Researcher: The target is an archaeal acylphosphatase: MIRAHVIFEGKVQGVYFRAFVKKISDEMGINGWVKNLSDGNVEAVFEGEKDIVEKVIERCSTEHPRAIVRNTKISWEEPEHIIGFEIKY

The starting binder is an antibody Fv: VH: QVQLPESGPRLVKPSETLSLTCSVSGEPVTSKDALWTWIRQHPGKGLEWIGNILGTTFTIYSPSLKTRLTISIDTSKNQFYLRLNSATAADTAVYYCARGRLGETPGGYGYFAIEVWGQGTTVTVSS VL: DIVMTQSPLSLPVTPGEPASISCRSSQSLLDSNGENLLDWYLQKPGQSPQLLIYLASNRASGVPDRFSGSGSGTYFTLKISRVEAEDVGVYYCMQTEYDQPTFGQGTKVEIK

Backbone model:
């Protein structure tokens, strides 16, 4: 059980990117949340098995049909034991 | 010019599957800025968004319909589809397929607008 | 769920005079970059809807400049500076800030 705090930078707002992050996370059984930031980036938290969390971050960074993720900043944190994955507004 | 004729059975029996096809002409269904969309309008009522698909596999569904709803694309036929399982009389409506635009402002921000609508097809769910 | 409430629901108009329709959302439609994710559509009698305004104030291609949109946050207005007979129909606002676009209930504009 680990926790990743992630900033996705690039053209990531207004393209259903948060919905995509939730879809990938739900498919892979990863808990956490995702939200838009006022600087145009997207902030997310992922909790789960390390290898699966890393795969979720990679898929979110590379697989969206329209978003352009130019940079992905990852910080590792102590788990808060979040249940489920939600989009924050 | 983009055109979006809808087709499929106009009468569906209760409990059966409502199935519609949208044939896309004037651009490939794989266009990068397109968000292919289904909307319906119940008799005498307003518009209701049903769902959309971005790319070929990324679907977003109305929560009230998601357990019964499938939207899919066939790139070789340049078509996208609506399937709504377990139909009831409450599903009687005019169904529109539509081209949604995922546009971009100069600041790189995305937006969604429904820029081209099909003619609509009436589907009646009745014994 | 985001509820979109339009006012009035019925708007009789005289050609040549201005008209105004409002749309309220139950939550702010202002995104984190300062854009308002609100569109306006017109459904003329017997026709499919057509896009009028996107991002609260931008006219879609081919839309006459007598149509203008304004507002921010939770309250939005569509104005027609001089109504023409061809402007009759039902006007809908739609929010797109959340993953689940929702329409207002419609405002029927008709010649009195």
């Amino acid at each position: 059980m680990i926790r990743a705090h992630v900033i996705f930078e690039g053209k990531v707002q207004g393209v259903y990117f948060r919905a995509f992050v939730k879809k990938i996370s739900d498919e892979m059984g990863i808990n956490g949340w995702v939200k838009n930031l006022s600087d145009g980036n997207v902030e997310a938290v992922f909790e789960g098995e390390k290898d699966i969390v890393e795969k979720v971050i990679e898929r979110c960074s590379t697989e969206h049909p329209r978003a352009i993720v130019r940079n992905t900043k990852i910080s590792w944190e102590e788990p808060e034991h979040i249940i489920g994955f939600e989009i924050k507004y | 010019q983009v055109q979006l004729p809808e087709s499929g059975p106009r009468l569906v029996k209760p409990s059966e599957t409502l199935s519609l096809t949208c044939s896309v002409s004037g651009e490939p269904v794989t266009s990068k800025d397109a968000l292919w969309t289904w909307i319906r309008q119940h008799p005498g009522k307003g518009l209701e968004w049903i769902g959309n698909i971005l790319g070929t596999t990324f679907t977003i569904y109305s929560p009230s319909l998601k357990t019964r709803l499938t939207i899919s694309i066939d790139t070789s036929k340049n078509q996208f589809y609506l399937r709504l399982n377990s139909a009831t009389a409450a599903d009687t409506a005019v169904y529109y397929c539509a081209r949604g635009r995922l546009g971009e402002t100069p600041g790189g921000y995305g937006y969604f607008a429904i820029e081209v609508w099909g003619q609509g097809t009436t589907v009646t769910v009745s014994s | 769920d985001i509820v979109m409430t339009q006012s009035p629901l019925s708007l009789p108009v005289t050609p040549g005079e201005p008209a105004s329709i409002s749309c309220r959302s139950s939550q702010s439609l202002l995104d984190s970059n300062g854009e308002n994710l609100l569109d306006w559509y017109l459904q003329k009698p017997g026709q499919s809807p057509q896009l009028l305004i996107y991002l609260a104030s931008n006219r879609a291609s081919g839309v006459p400049d007598r149509f203008s949109g304004s507002g921010s946050g939770t309250y939005f207005t569509l104005k027609i500076s001089r109504v023409e007979a061809e402007d009759v129909g039902v006007y809908y606002c739609m929010q797109t800030e959340y993953d689940q676009p929702t329409f207002g209930q419609g405002t029927k504009v008709e010649i009195k």

Where do they meet?

Modeller: The site centres on target residues Q13 to K23, with K11, L37 to G40, H64 to R66, I87 and Y89 around them. Numbering is sequential along each chain. Binder residues are labelled heavy-chain or light-chain, and all others are the target's. Every structure and outcome here is a computed estimate, and none has been measured.

Researcher: Light-chain N33 has no steady contact, and light-chain D99 rests against A19. How is binding affected by light-chain N33Y+D99W?

Modeller: Very negatively, in the prediction. The tyrosine grazes G40, while the tryptophan contacts A19, I87 and Y89 and hydrogen-bonds to Y89. The binder shifts, losing hydrogen bonds to the Q13 and L37 backbones, perhaps to accommodate the added bulk.

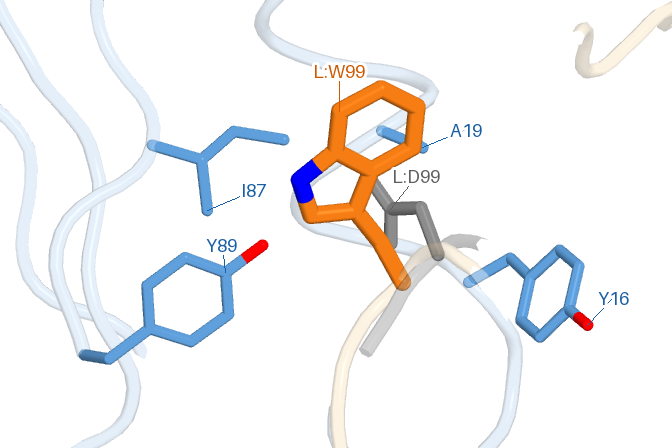
Light-chain D99W near Y16, A19, I87 and Y89, with the old side chain gray, the new one orange and target residues blue. The close-ups each come from a single predicted structure, whose polar contacts are dashed; some don't hold up in repeat predictions, and the text doesn't count them.

Researcher: Heavy-chain L102 touches Y16 and R66, and light-chain Y98 touches Y89. Describe heavy-chain L102F + light-chain Y98F.

Modeller: Decline, as predicted. Light-chain F98 keeps Y89, while heavy-chain F102 keeps R66 but trades Y16 for V15. A ring may fit there less well than leucine, though either substitution could be responsible.

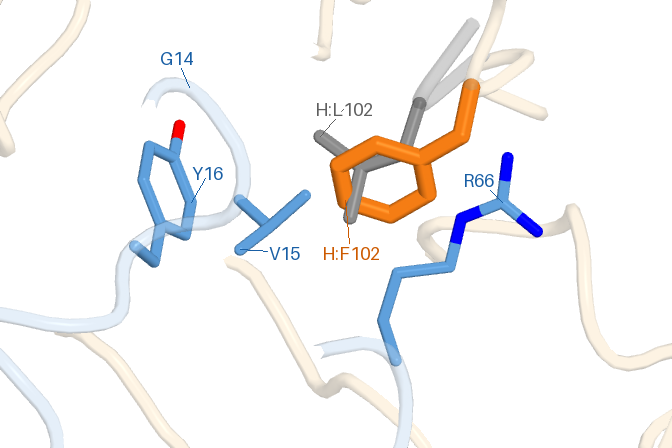
Heavy-chain L102F beside V15, Y16 and R66.

Researcher: Heavy-chain D33 grazes R66, and heavy-chain G110 shares a backbone hydrogen bond with Q13. Does heavy-chain D33Q+G110Y hold on as well as before?

Modeller: No, it is predicted to hold less well. The glutamine still only grazes R66. The tyrosine meets K11, G14 and V15, but the Q13 bond goes, as does nearby packing on Y16 and Q13. Glycine probably lets the backbones approach closely.

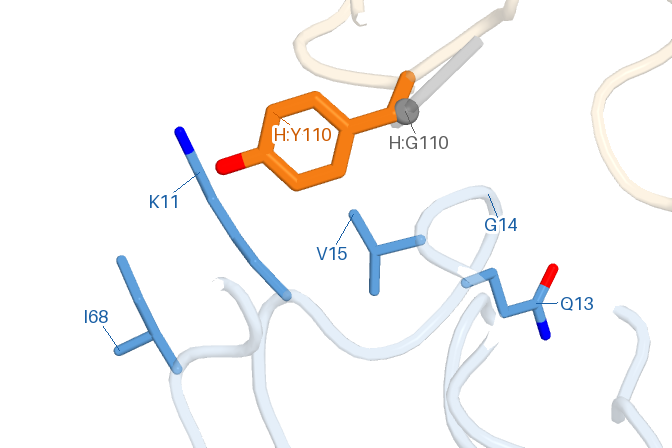
Heavy-chain G110Y among K11, Q13, G14 and V15.

Researcher: Heavy-chain K32 bonds to R66 through its backbone, and light-chain N33 has no steady partner. Would heavy-chain K32R + light-chain N33S help or hurt?

Modeller: Help, by the prediction, so this becomes the current lead. The arginine sits near the similarly charged R66, and the serine finds no steady partner either. These contacts don't explain the gain.

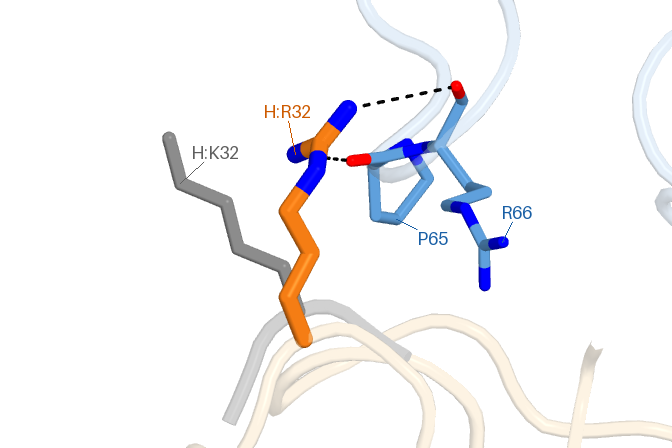
Heavy-chain K32R near P65 and R66.

Researcher: Light-chain S32 touches S38 and hydrogen-bonds to Q13 and the L37 backbone, while light-chain Y98 lies against Y89. Would light-chain S32N+Y98D hurt the grip?

Modeller: Yes, modelled binding weakens greatly. Both positions keep their contacts, but heavy-chain F58 loses H64, and light-chain D99 loses the R18 salt bridge it has in the current lead. A second acid next door may disturb that pairing.

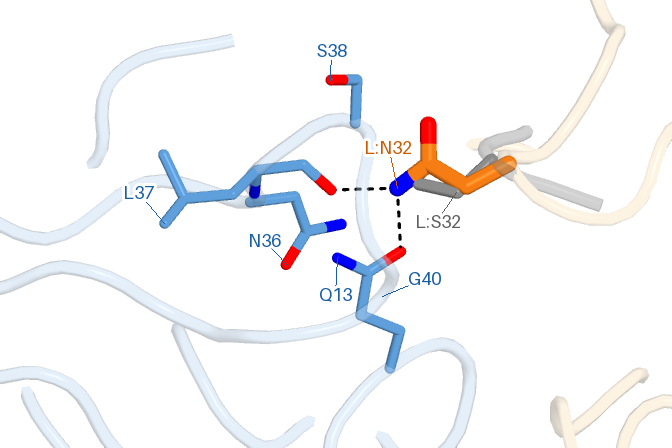
Light-chain S32N beside Q13, L37 and S38.

Researcher: Heavy-chain G55 brushes P65, and heavy-chain Y109 lies against Q13 and G40. Is heavy-chain G55P+Y109G worth pursuing?

Modeller: No, predicted binding is far worse. No reliable placement emerges, so the new contacts are unknown. Proline could distort one loop, while glycine removes aromatic packing from another.

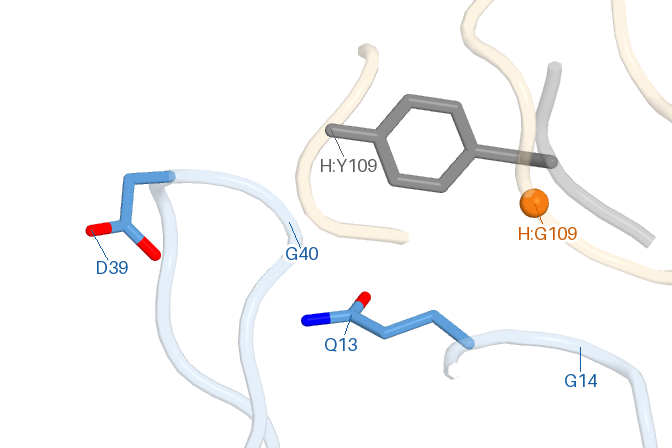
Heavy-chain Y109G overlaid on the earlier pose, near Q13 and G40.

Researcher: Heavy-chain F58 contacts Y16, A19, F20, K23, H64 and P65, and heavy-chain G110 bonds to Q13. How does heavy-chain F58K+G110S affect binding?

Modeller: Very negatively, by the computation, with no trustworthy pose. Lysine would bring a positive charge into a largely nonpolar patch beside K23, and serine may crowd the Q13 backbone.

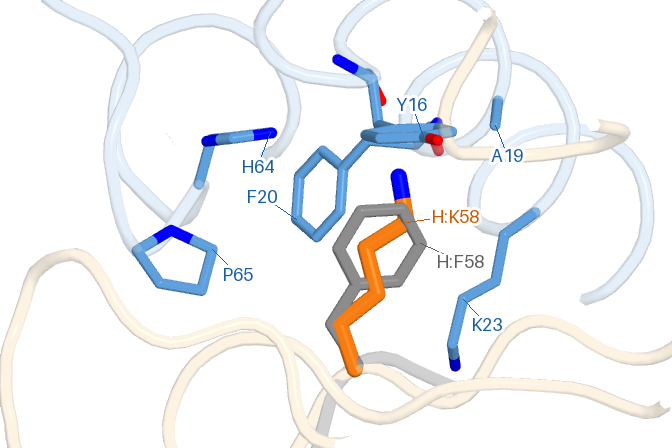
Heavy-chain F58K overlaid on the earlier pose, near Y16, F20 and K23.

Researcher: Light-chain Y98 touches Y89, while light-chain D99 touches Y16 and pairs with R18. What is the verdict on light-chain Y98R+D99E?

Modeller: Improvement is the prediction, and both substitutions join the current lead. The arginine still lies against Y89. The glutamate keeps Y16 and the R18 salt bridge, adds A19 and I87, and hydrogen-bonds to Y89. Its extra methylene plausibly supplies the reach, though the arginine may also contribute.

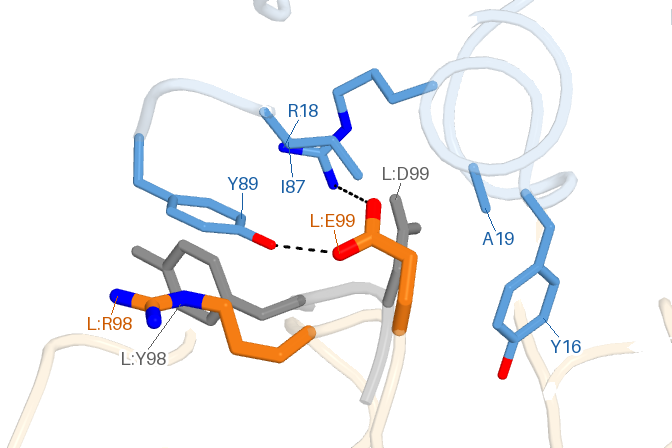
Light-chain Y98R+D99E with Y16, R18, A19, I87 and Y89.

Researcher: Heavy-chain G55 skims P65, and heavy-chain F58 now covers Y16, A19, F20 and K23. Does heavy-chain G55I+F58S hold the target as well?

Modeller: No, its modelled hold is much poorer, and its position is uncertain. Serine is probably too small and polar to replace the ring, and isoleucine may strain the loop.

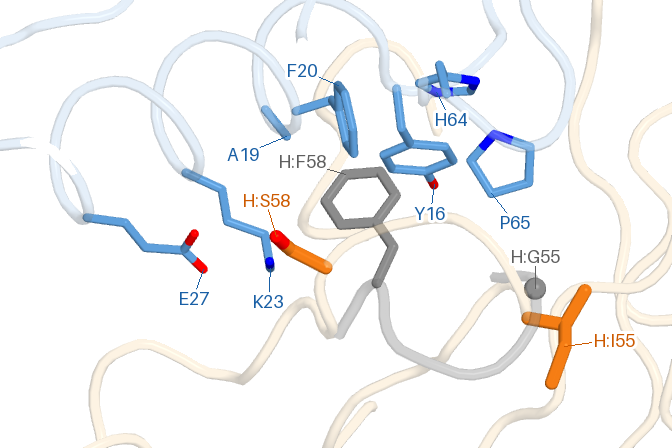
Heavy-chain G55I+F58S overlaid on the earlier pose, near Y16, F20, K23 and P65.

Researcher: Light-chain S32 contacts Q13 and S38, and light-chain E99 engages Y16, R18, A19, I87 and Y89. Would light-chain S32E+E99M help or hurt?

Modeller: Hurt, and badly, in the prediction. The new glutamate touches N36 instead, and methionine keeps only Y16 and A19. Heavy-chain packing on K11, V15 and R66 also goes. Losing the salt bridge and two hydrogen bonds is a likely cause.

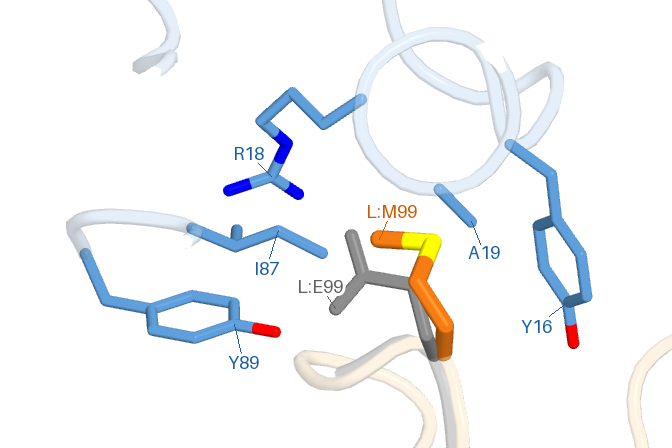
Light-chain E99M near Y16, R18, A19 and Y89.

Researcher: Heavy-chain T57 grazes K23, and heavy-chain L102 nestles among V15, Y16 and R66. Would heavy-chain T57I+L102T loosen the grip?

Modeller: Yes, predicted binding weakens sharply, leaving no dependable pose. Threonine may be too short and polar to fill the leucine's space, but its effect isn't isolated.

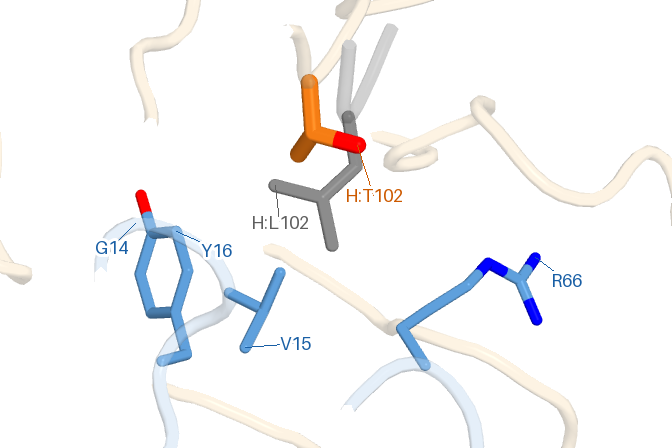
Heavy-chain L102T with V15, Y16 and R66.

Researcher: Heavy-chain Y109 touches Q13 and hydrogen-bonds to the G40 backbone, while light-chain S32 bonds to Q13. Is heavy-chain Y109D + light-chain S32K worth pursuing?

Modeller: No, it is expected to bind worse. The aspartate only skims Q13 and G14, and the lysine only skims N36. Heavy-chain T59 gains a hydrogen bond to K23, but the Q13 backbone bond and some packing on K11 and R66 disappear. The loosening around Q13 probably outweighs the gain.

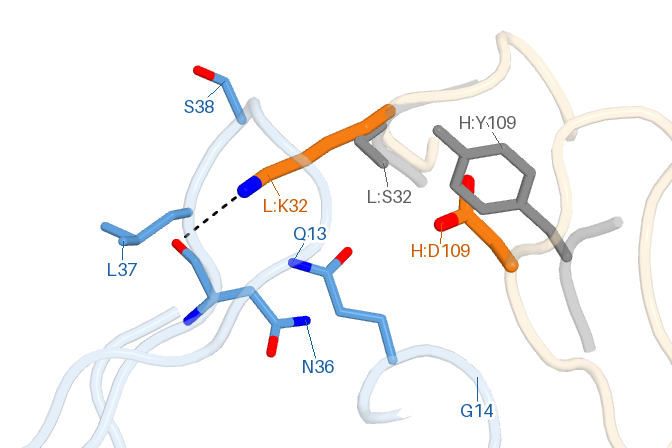
Heavy-chain Y109D + light-chain S32K near Q13, G14 and N36, with the old binder overlaid on the new pose.

Researcher: Heavy-chain N52 just reaches Y16, and heavy-chain L102 contacts V15, Y16 and R66. What does heavy-chain N52E+L102H do to binding?

Modeller: Predicted binding falls steeply. The glutamate hydrogen-bonds to Y16, while the histidine bonds to the G14 backbone and leaves Y16. Existing bonds to Q13, G40 and Y89 are lost, suggesting that the new polar contacts come at the expense of the wider fit.

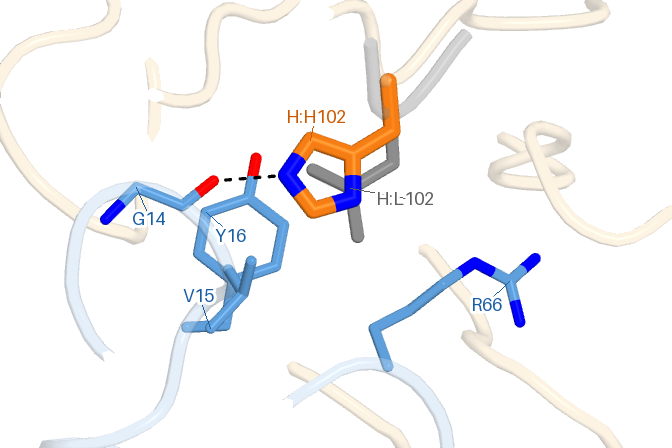
Heavy-chain L102H among G14, V15, Y16 and R66.

Researcher: Heavy-chain L54 rests on P65 and R66, and light-chain E99 links R18 and Y89. Sum up heavy-chain L54H + light-chain E99S.

Modeller: Decline, and a large one as computed. The binder has no reliable placement. Serine lacks glutamate's reach and charge, and histidine may suit P65 less well than leucine does.

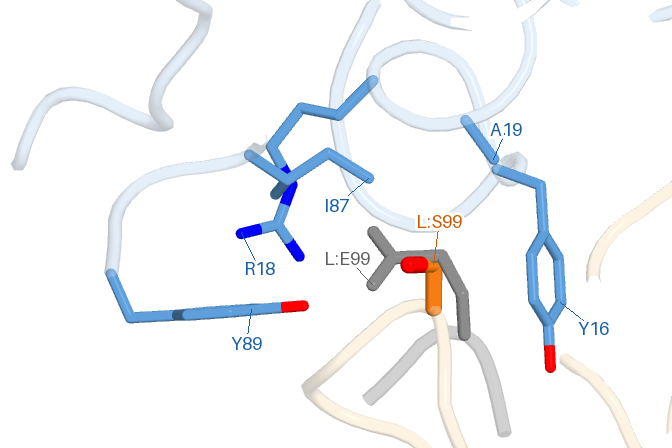
Light-chain E99S near R18, I87 and Y89.

Researcher: Heavy-chain G110 bonds to the Q13 backbone, and heavy-chain F112 brushes Y16. Does heavy-chain G110I+F112L hold on as well as the current lead?

Modeller: No, far less well in the model. The leucine still brushes Y16. The isoleucine meets G14 and V15 without bonding to Q13, and neighbouring residues lose the G40 bond and packing on K11 and V15. As with tyrosine, a side chain here seems to displace the loop.

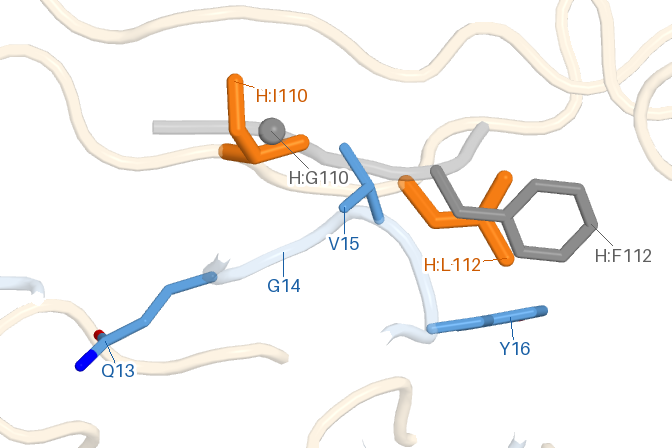
Heavy-chain G110I+F112L beside Q13, G14, V15 and Y16.

Researcher: Heavy-chain G55 lightly contacts P65, and heavy-chain I60 sits against Y16. Would heavy-chain G55T+I60K help or hurt?

Modeller: It is predicted to hurt greatly, and the pose is unresolved. Lysine may disrupt the nonpolar packing around Y16. Every replacement of heavy-chain G55 also leaves the pose uncertain, though always alongside another substitution.

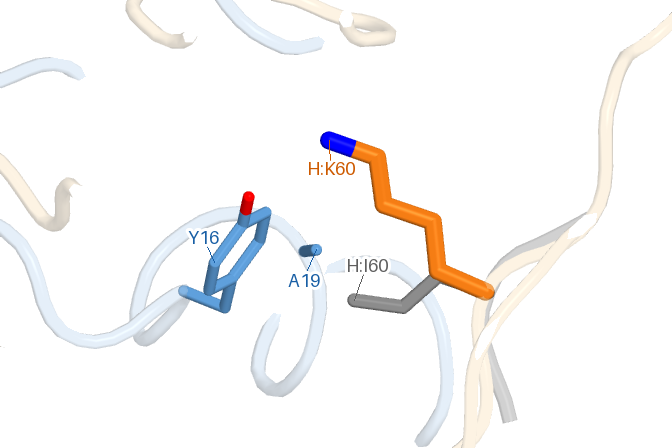
Heavy-chain I60K overlaid on the earlier pose, near Y16 and A19.

Researcher: Light-chain R98 touches Y89, and light-chain E99 pairs with R18 while contacting Y16, A19, I87 and Y89. Would light-chain R98E+E99V hurt the grip?

Modeller: Yes, modelled binding is much weaker. The new glutamate touches Y89, and valine keeps Y16 and A19 and bonds to Y89 through its backbone. Light-chain E97 gains a backbone bond to R18, but the salt bridge and I87 contact are gone. An acid one position earlier apparently cannot stand in.

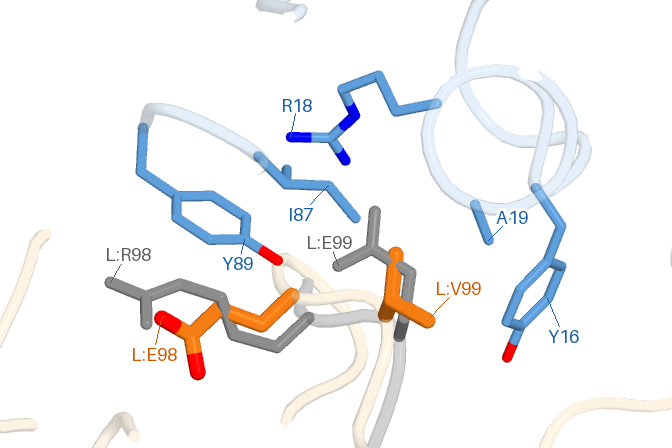
Light-chain R98E+E99V with Y16, R18, I87 and Y89.

Researcher: Heavy-chain R32 lies against R66, and heavy-chain F58 spans Y16, A19, F20 and K23. Is heavy-chain R32W+F58L worth pursuing?

Modeller: No, its predicted binding is far poorer. Tryptophan keeps R66, adds a backbone bond to it and removes the like-charge pairing. Leucine reaches only F20 and H64, however, and heavy-chain L54 loses P65. This patch may need the breadth of a ring as well as nonpolar character.

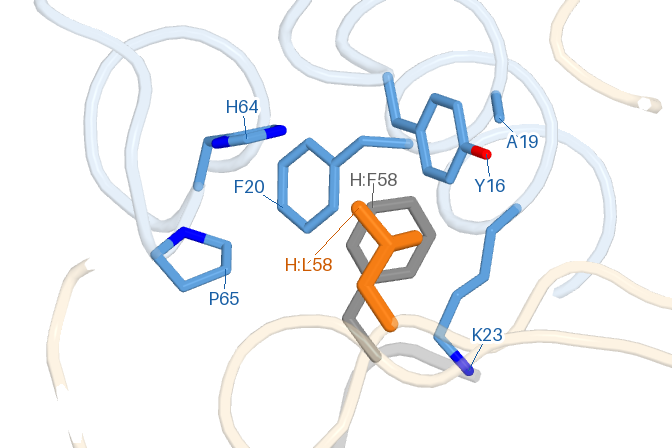
Heavy-chain F58L among Y16, A19, F20, K23 and H64.

Researcher: Which design comes out best overall?

Modeller: The one carrying heavy-chain K32R and light-chain N33S+Y98R+D99E. It is predicted to bind far better than the start, with a confidently modelled interface. Its sequence is: VH: QVQLPESGPRLVKPSETLSLTCSVSGEPVTSRDALWTWIRQHPGKGLEWIGNILGTTFTIYSPSLKTRLTISIDTSKNQFYLRLNSATAADTAVYYCARGRLGETPGGYGYFAIEVWGQGTTVTVSS VL: DIVMTQSPLSLPVTPGEPASISCRSSQSLLDSSGENLLDWYLQKPGQSPQLLIYLASNRASGVPDRFSGSGSGTYFTLKISRVEAEDVGVYYCMQTEREQPTFGQGTKVEIK

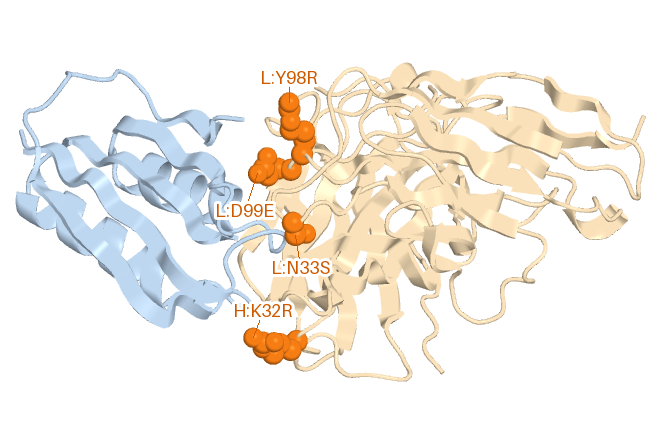
The final complex, with the target pale blue, the binder pale orange and the substituted side chains as orange spheres.

Researcher: What does this target want from a binder?

Modeller: The predictions favor nonpolar packing around Y16, from heavy-chain L35, I60 and L102, with the heavy-chain F58 ring extending across A19, F20 and K23. Heavy-chain L54 covers P65 and R66. Around Q13, they favor heavy-chain G110 for a close backbone approach, heavy-chain Y109 for packing and a bond to G40, and the small, polar light-chain S32. Acids meet the target's positive charges: heavy-chain E104 pairs with K11, and light-chain E99 pairs with R18 while reaching Y89.

The predictions disfavor bulk at heavy-chain 110, small or charged residues at heavy-chain 58, rings or polar groups at heavy-chain 102, and replacing heavy-chain G55. They also argue against larger residues at light-chain 32, an acid at light-chain 98 and losing the acid at light-chain 99. Because the substitutions come in pairs, each preference is an inference. Across them, a new contact is rarely favored when it costs the bonds to Q13 or R18.